Client: The target is a DUF982 domain-containing protein from the Rhizobium/Agrobacterium group.

Target sequence: MTSVTGATAISDHSAFWKKPISIDLDTGERMVLRSPQDALYALVSDWPVNGGVHQQRAIDFCRAWLAGRMPAETVRQAFILAALEAGLSINDDDDDGAGSPF

Starting nanobody, numbered sequentially: QVQLQESGGGLVQAGGSLRLSCAASGSVSSLAPRGWYRQAPGKEREFVATIKSRGSTNYADSVKGRFTISRDNAKNTVYLQMNSLKPEDTAVYYCAVRPLSPENPGGLYDYWGQGTQVTVSS

A model of the two together, with the target as the first chain:
């Protein structure tokens, strides 16, 4: 059920990323982010660095997404860079095509 | 529209425990910061506890060591475990969520629950 009715029917573009991002927290817990909205909350609430260049760019991309001017997958890429800048351990979705045995 | 529903309040003897729950409905992210506030009769509403997007927590001095805020992101629910309850903990407890505005990253708490009564008898 990915359809949205009413004022949110700009297109069928999903608010969710095709594949979520997992971040390993210092506590050993795992935080799962499924959308640019999730990314924005993480970036502005208690992000580990203040004023990172990639942090700010990801915030700007999330805001552009909220305005309907940025694809969700483009925000996903910006968020990955911000997470790497912050030194977070990310699991950028399992690569199902990386099945090389040796 | 975001709606918050608190539950788990009631009457308890001093030294007892209660766990409050607050389920969010609507399209708010489970990562939105959540908080608990309380208001006793004739007093101003006061901060109790908050949990932020990455799990950082903060507590009022009066409850540190006795209360624990936690969450279950799959259920979009936040909890307040209250141990070693005292008569001064008697209050209506309110859950709040701080959804971010696209333009204001440090936005105010915009949605509040109806409150749940906690009464601690001596």
């Amino acid at each position: 059920m990915t359809s949205v009715t009413g004022a949110t029917a700009i297109s069928d573009h999903s608010a969710f990323w095709k594949k979520p991002i997992s971040i390993d927290l210092d506590t050993g817990e795992r935080m799962v982010l499924r959308s640019p909205q999730d990314a924005l909350y993480a970036l502005v609430s208690d992000w580990p660095v203040n004023g990172g260049v990639h942090q700010q760019r990801a915030i700007d991309f999330c805001r552009a997404w909220l305005a309907g001017r940025m694809p969700a997958e483009t925000v996903r890429q910006a968020f990955i860079l911000a997470a790497l800048e912050a030194g977070l351990s990310i699991n950028d979705d399992d690569d199902d095509g990386a099945g090389s045995p040796f | 529209q975001v709606q918050l529903q608190e539950s788990g309040g009631g009457l308890v003897q001093a030294g007892g425990s209660l766990r409050l729950s607050c389920a969010a409905s609507g399209s708010v992210s489970s990562l939105a910061p959540r908080g608990w506030y309380r208001q006793a009769p004739g007093k101003e509403r006061e901060f109790v506890a908050t949990i932020k997007s990455r799990g950082s927590t903060n507590y009022a001095d009066s409850v540190k060591g006795r209360f624990t805020i936690s969450r279950d992101n799959a259920k979009n629910t936040v909890y307040l475990q209250m141990n070693s309850l005292k008569p001064e903990d008697t209050a209506v407890y309110y859950c709040a969520v701080r959804p971010l505005s696209p333009e204001n990253p440090g936005g105010l708490y915009d949605y509040w629950g109806q409150g749940t009564q906690v009464t601690v008898s001596s």

Consultant: Every structure and effect on binding here is a computed estimate, not a measurement.

Client: Is L31A expected to increase the binder's affinity for the target?

Consultant: No, a decrease is expected. The binder's Leu31, in CDR1, rests against the target's Met31, Leu33 and Asp38. With alanine, no reliable pose emerges, probably because a methyl group cannot cover that largely hydrophobic patch. The starting design remains our template.

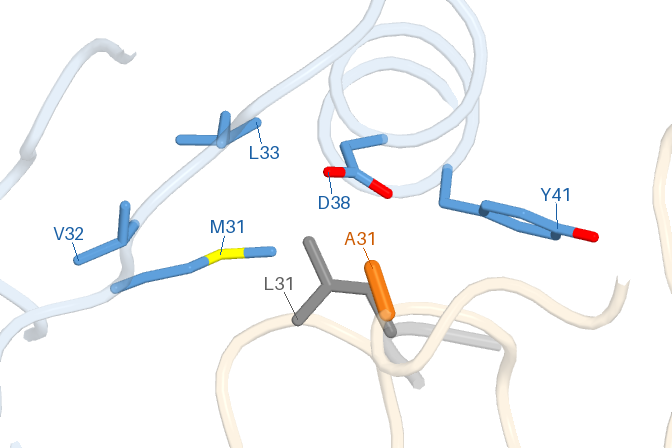
L31A near the target's Met31, Leu33 and Asp38, with the old side chain gray, the new one orange and target residues blue. These views use one predicted model apiece and draw its polar contacts as dashes; the description keeps to bonds found in a majority of the models.

Client: After V28T and S56R, does the binder attach better in the model?

Consultant: No, about as before. Either residue at CDR1 position 28 only grazes the target's Tyr41. In CDR2, arginine gives up Ser56's hydrogen bonds to the target's Asp46, but a new salt bridge between framework Arg71 and the target's Glu29 may compensate.

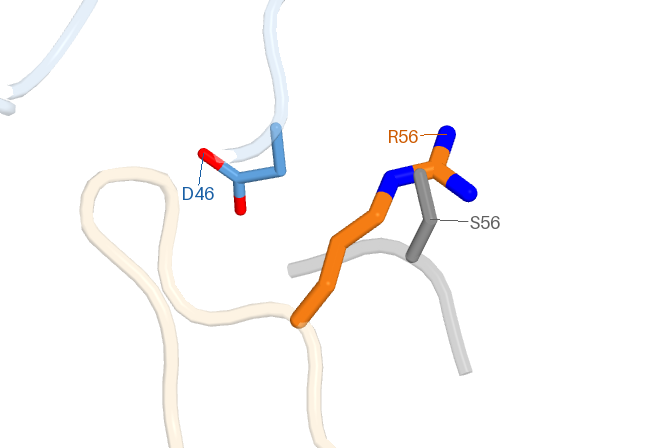
S56R beside the target's Asp46.

Client: Is R54S a predicted upgrade?

Consultant: No, a downgrade. Arg54 in CDR2 lies against the target's Met31, Asp46, Trp47 and Pro48, and hydrogen-bonds to Asp46. The mutant has no dependable pose, suggesting that serine is too small for this site.

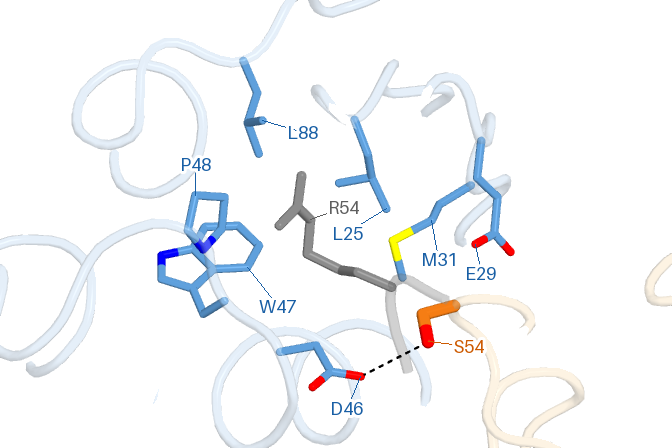
R54S with the target's Met31, Asp46, Trp47 and Pro48.

Client: Does S29F strengthen predicted binding?

Consultant: No, it gets weaker. The binder's Ser29, in CDR1, touches the target's Gln37 and Tyr41 and hydrogen-bonds to Asp38. The mutant's placement is uncertain; a phenyl ring may be too bulky against this helix.

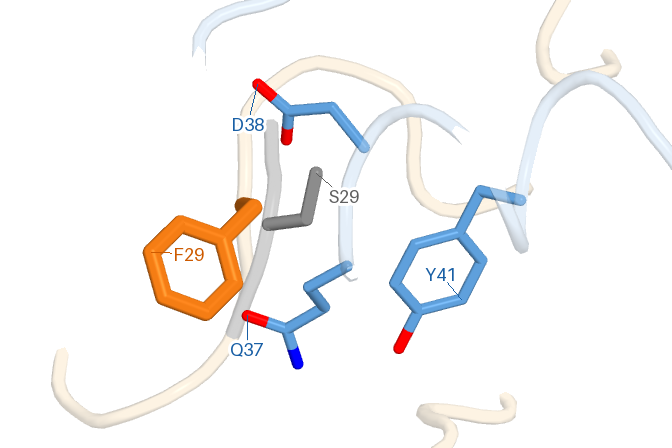
S29F laid onto the earlier pose, near the target's Gln37, Asp38 and Tyr41.

Client: Is Y109L expected to raise affinity?

Consultant: Yes, an increase is expected, and this mutant becomes the template. Neither residue at this CDR3 position touches the target consistently, so the effect is presumably indirect. The pose shifts: the binder's Arg71 pairs with the target's Glu29 and Leu100's backbone bonds to the target's Gln37, while some packing on the target's Tyr41, Trp47 and Arg63 goes.

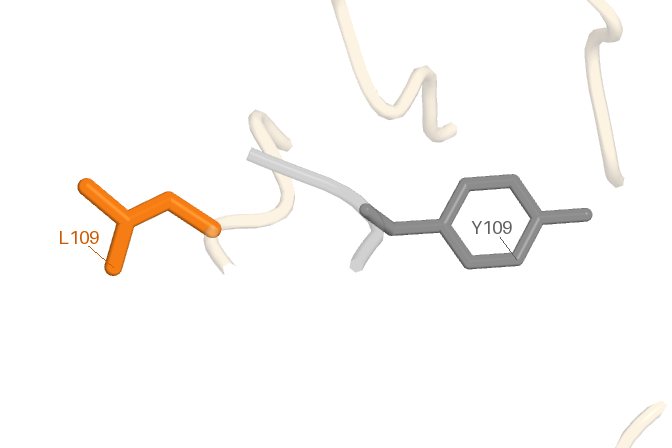
Y109L, with the old binder laid onto the new pose and no target residue close enough to draw.

Client: With S53F and R54F, does the modelled binder attach better?

Consultant: Yes, far better, and both enter the template. Phe53 trades serine's side-chain hydrogen bonds for packing on the target's Met31, Leu33, Tyr41 and Ala42. Phe54 nestles among the target's Leu25, Ala42, Trp47, Pro48 and Leu88, keeping its backbone bond to Asp46. The pose shifts, and the binder's Gly55 also bonds to Asp46. Burying rings among nonpolar residues plausibly helps, though this mutant cannot separate the two substitutions.

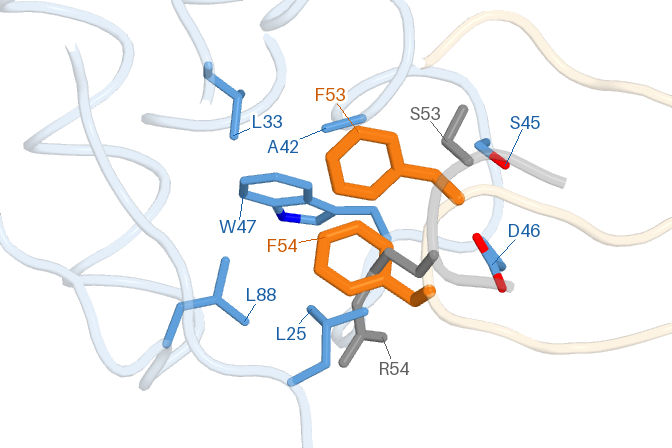
S53F and R54F among the target's Leu25, Leu33, Ala42, Asp46, Trp47 and Leu88.

Client: Is S29I an upgrade in the predictions?

Consultant: No, more of a sidegrade. The pose moves, and isoleucine merely brushes the target's Tyr41. Serine's hydrogen bond to the target's Asp38 is lost, so it seems dispensable in this template.

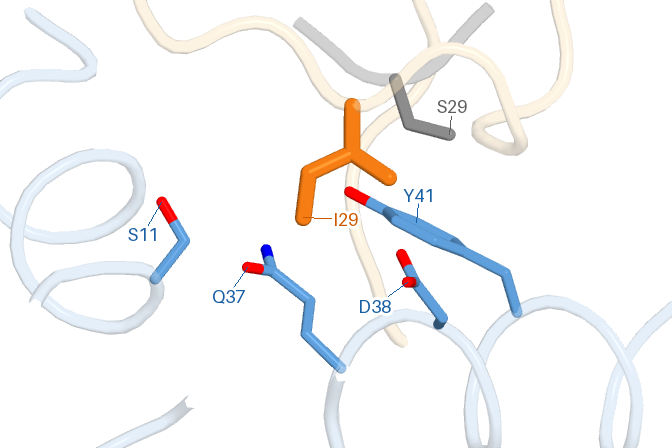
S29I near the target's Gln37, Asp38 and Tyr41.

Client: Does P99L strengthen computed binding?

Consultant: No, it stays about the same. Proline and leucine at this CDR3 position both just skim the target's Tyr41, so the larger side chain finds nothing new to grip.

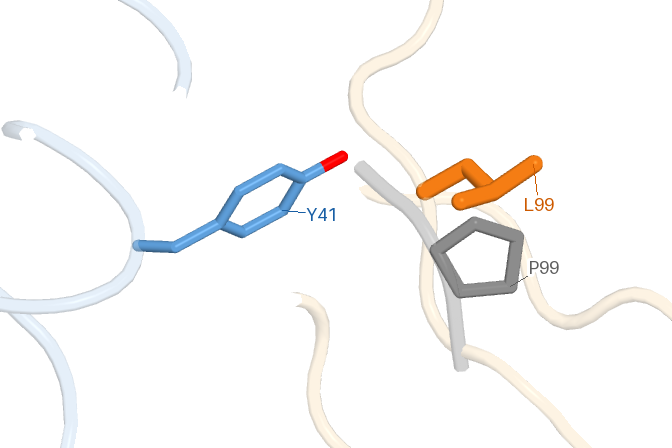
P99L beside the target's Tyr41.

Client: Should we expect higher affinity from L100Y?

Consultant: No, no change is expected. Leu100 in CDR3 packs on the target's Leu40 and Tyr41, with backbone bonds to Gln37 and Tyr41. Tyrosine loses these and settles on the target's Val44, apparently an even trade.

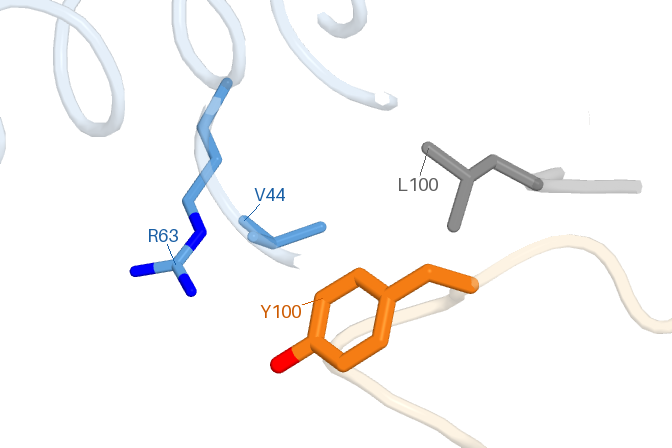
L100Y near the target's Val44 and Arg63, with the old binder laid onto the new pose.

Client: After F54S and L100F, is the binder predicted to attach better?

Consultant: No, much less well. Ser54 hydrogen-bonds to the target's Asp46 but vacates the hydrophobic pocket, and the binder's Phe53 moves toward the target's Leu25 and Trp47 as the pose shifts. Phe100 still covers the target's Leu40 and Tyr41, adding Val44. I suspect position 54, since serine also fares poorly there alone.

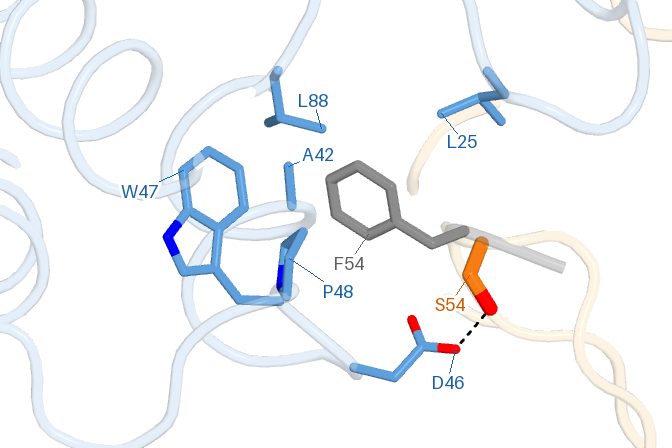
F54S with the target's Leu25, Ala42, Asp46, Trp47, Pro48 and Leu88.

Client: Do F54L and R98K make a predicted upgrade?

Consultant: No, a downgrade. Leu54 keeps the target's Asp46, Trp47 and Pro48 but misses Leu25, Ala42 and Leu88. Lys98 in CDR3, like arginine, hardly meets the target's Tyr41. The likelier cause is a pocket only partly filled.

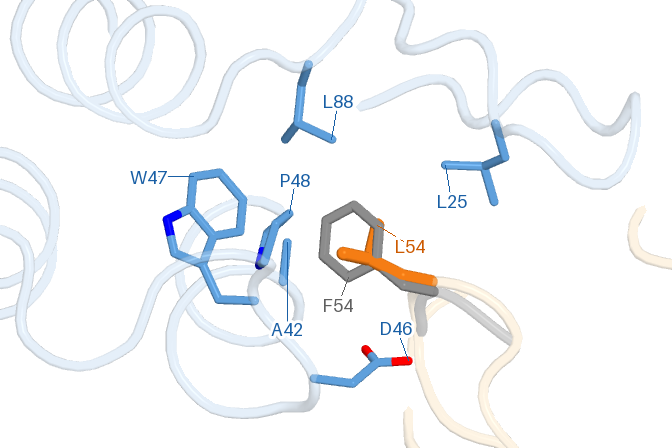
F54L with the target's Leu25, Ala42, Trp47, Pro48 and Leu88.

Client: Do G55R and P102R strengthen binding in the model?

Consultant: No, it weakens. Arg55 forms a salt bridge with the target's Glu29, but the binder's Arg71 and Asn73 lose their bonds to that residue, and glycine's backbone bond to the target's Asp46 disappears. Arg102 in CDR3 gains packing on the target's Leu66. The new contacts apparently fail to repay the lost ones.

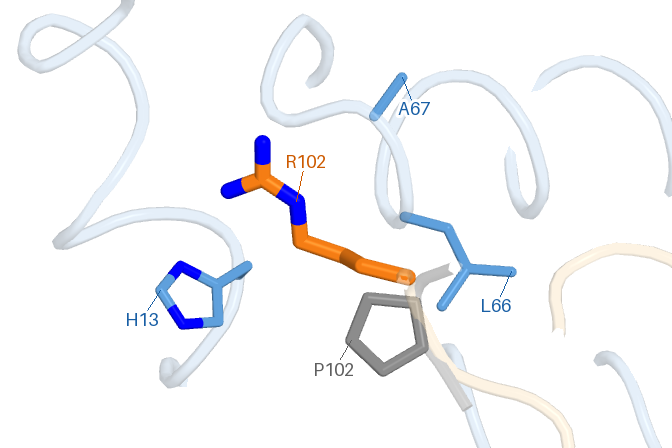
P102R near the target's His13, Leu66 and Ala67.

Client: Is P102S expected to increase affinity?

Consultant: No, it should be about unchanged. Proline only brushes the target's Leu66 and serine makes no lasting contact, so little seems to be at stake.

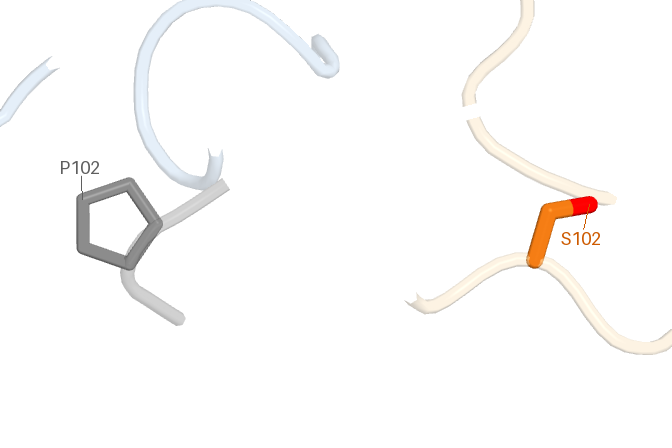
P102S, with the old binder laid onto the new pose and no target residue within drawing range.

Client: After F53I, does the modelled binder attach better?

Consultant: No, far less well. Isoleucine still touches the target's Met31, Tyr41 and Ala42, but loses Leu33 and the backbone bond to Ser45. The binder's Asn73 also lets go of the target's Glu29 and Met31. Branching next to the backbone may fit poorly here, although these contacts hardly explain so large a drop.

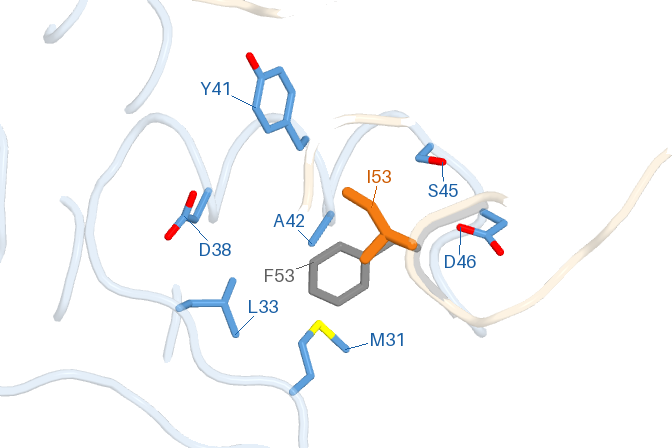
F53I among the target's Met31, Leu33, Tyr41, Ala42 and Ser45.

Client: Are S29T and G55L a predicted upgrade?

Consultant: No, a downgrade. Thr29 loses the hydrogen bond to the target's Asp38. Leu55 leans on the target's Leu25 and Glu29, while glycine's bond to Asp46 and the framework's bonds to Glu29 vanish. Since S29I tolerates losing the Asp38 bond, position 55 is the stronger suspect.

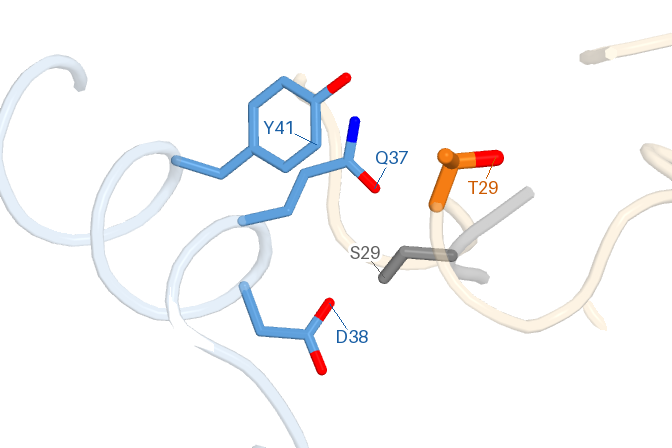
S29T near the target's Gln37, Asp38 and Tyr41.

Client: Do V28W and R98I strengthen predicted binding?

Consultant: No, it stays about the same. Both original residues sit at the fringe of the target's Tyr41, and neither replacement makes steady contact, so the added hydrophobic surface seems to go unused.

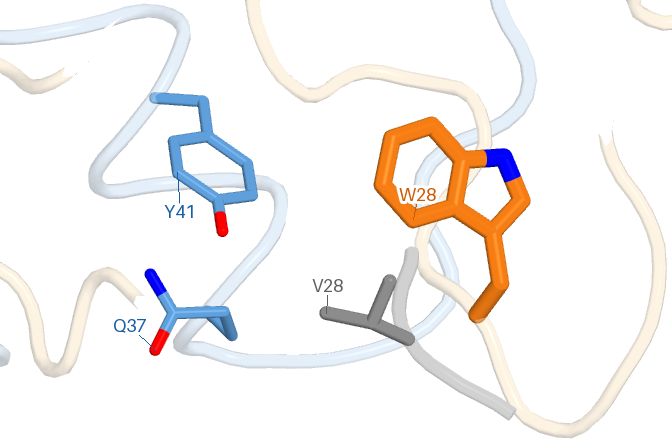
V28W near the target's Gln37 and Tyr41.

Client: Are F54Y and G55L expected to increase affinity?

Consultant: No, a large decrease is expected. Tyr54 keeps the target's Leu25, Pro48 and Leu88 but loses Ala42 and Trp47. Leu55 touches the target's Leu25 and Thr27 and again forfeits the Asp46 bond. A hydroxyl may suit the nonpolar pocket poorly, but either substitution could be responsible.

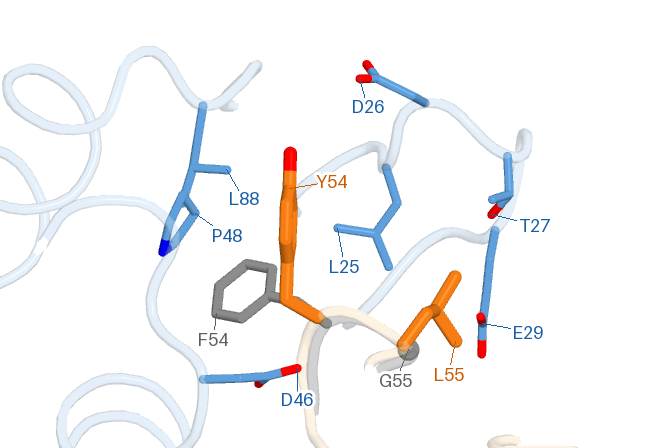
F54Y and G55L with the target's Leu25, Thr27, Asp46, Pro48 and Leu88.

Client: After F53S and Y111L, is the binder predicted to attach better?

Consultant: Yes, it attaches better, and both are kept. The restored Ser53 hydrogen-bonds to the target's Ser45 and the backbone of Tyr41, while Phe54 picks up the target's Met31. Position 111 in CDR3 has no steady contact before or after, yet nearby Asn104 now bonds to the target's Arg63, and Leu109's backbone to Tyr41. Neither substitution can take sole credit, but the ring at 53 appears unnecessary.

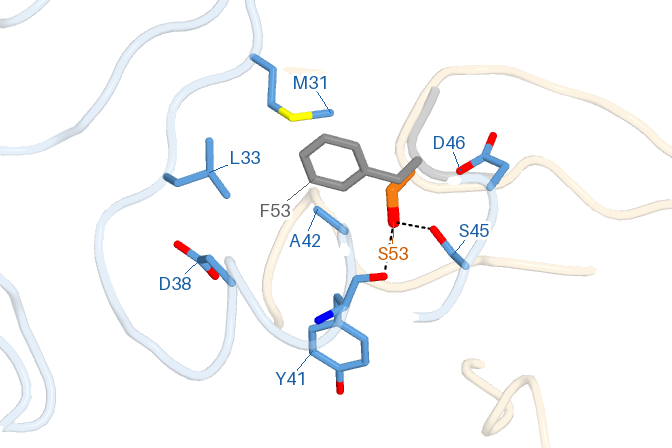
F53S near the target's Met31, Leu33, Tyr41, Ser45 and Asp46.

Client: Which design is best overall?

Consultant: That last mutant, which differs from the start by R54F, Y109L and Y111L. It is predicted to bind far better, with a confidently modelled interface.

Final sequence: QVQLQESGGGLVQAGGSLRLSCAASGSVSSLAPRGWYRQAPGKEREFVATIKSFGSTNYADSVKGRFTISRDNAKNTVYLQMNSLKPEDTAVYYCAVRPLSPENPGGLLDLWGQGTQVTVSS

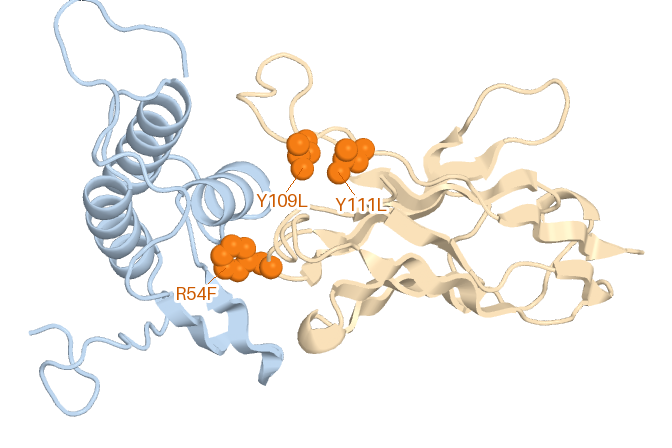
The final complex, with the target pale blue, the binder pale orange and side chains that differ from the start as orange spheres.

Client: What does this target want from a binder?

Consultant: The predictions favor a CDR2 with phenylalanine at 54, filling the pocket lined by the target's Leu25, Met31, Ala42, Trp47, Pro48 and Leu88. Around it, the binder's Ser53, Gly55 and Ser56 hydrogen-bond to the target's Asp46, and framework Arg71 pairs with the target's Glu29.

In CDR1, they favor leucine at 31 against the target's Met31 and Leu33, and a modest side chain at 29. In CDR3, Leu100 and Leu108 cover the target's helix from Leu40 to Ser45. Leucine is preferred to tyrosine at 109, and possibly at 111, perhaps through loop shape. Binder positions 28, 98 and 99 offer little gain.

They disfavor alanine at binder position 31, phenylalanine at 29, isoleucine at 53 and serine at 54. Leucine or tyrosine at 54 and large side chains at 55 also look unfavorable, though that evidence comes only from paired substitutions.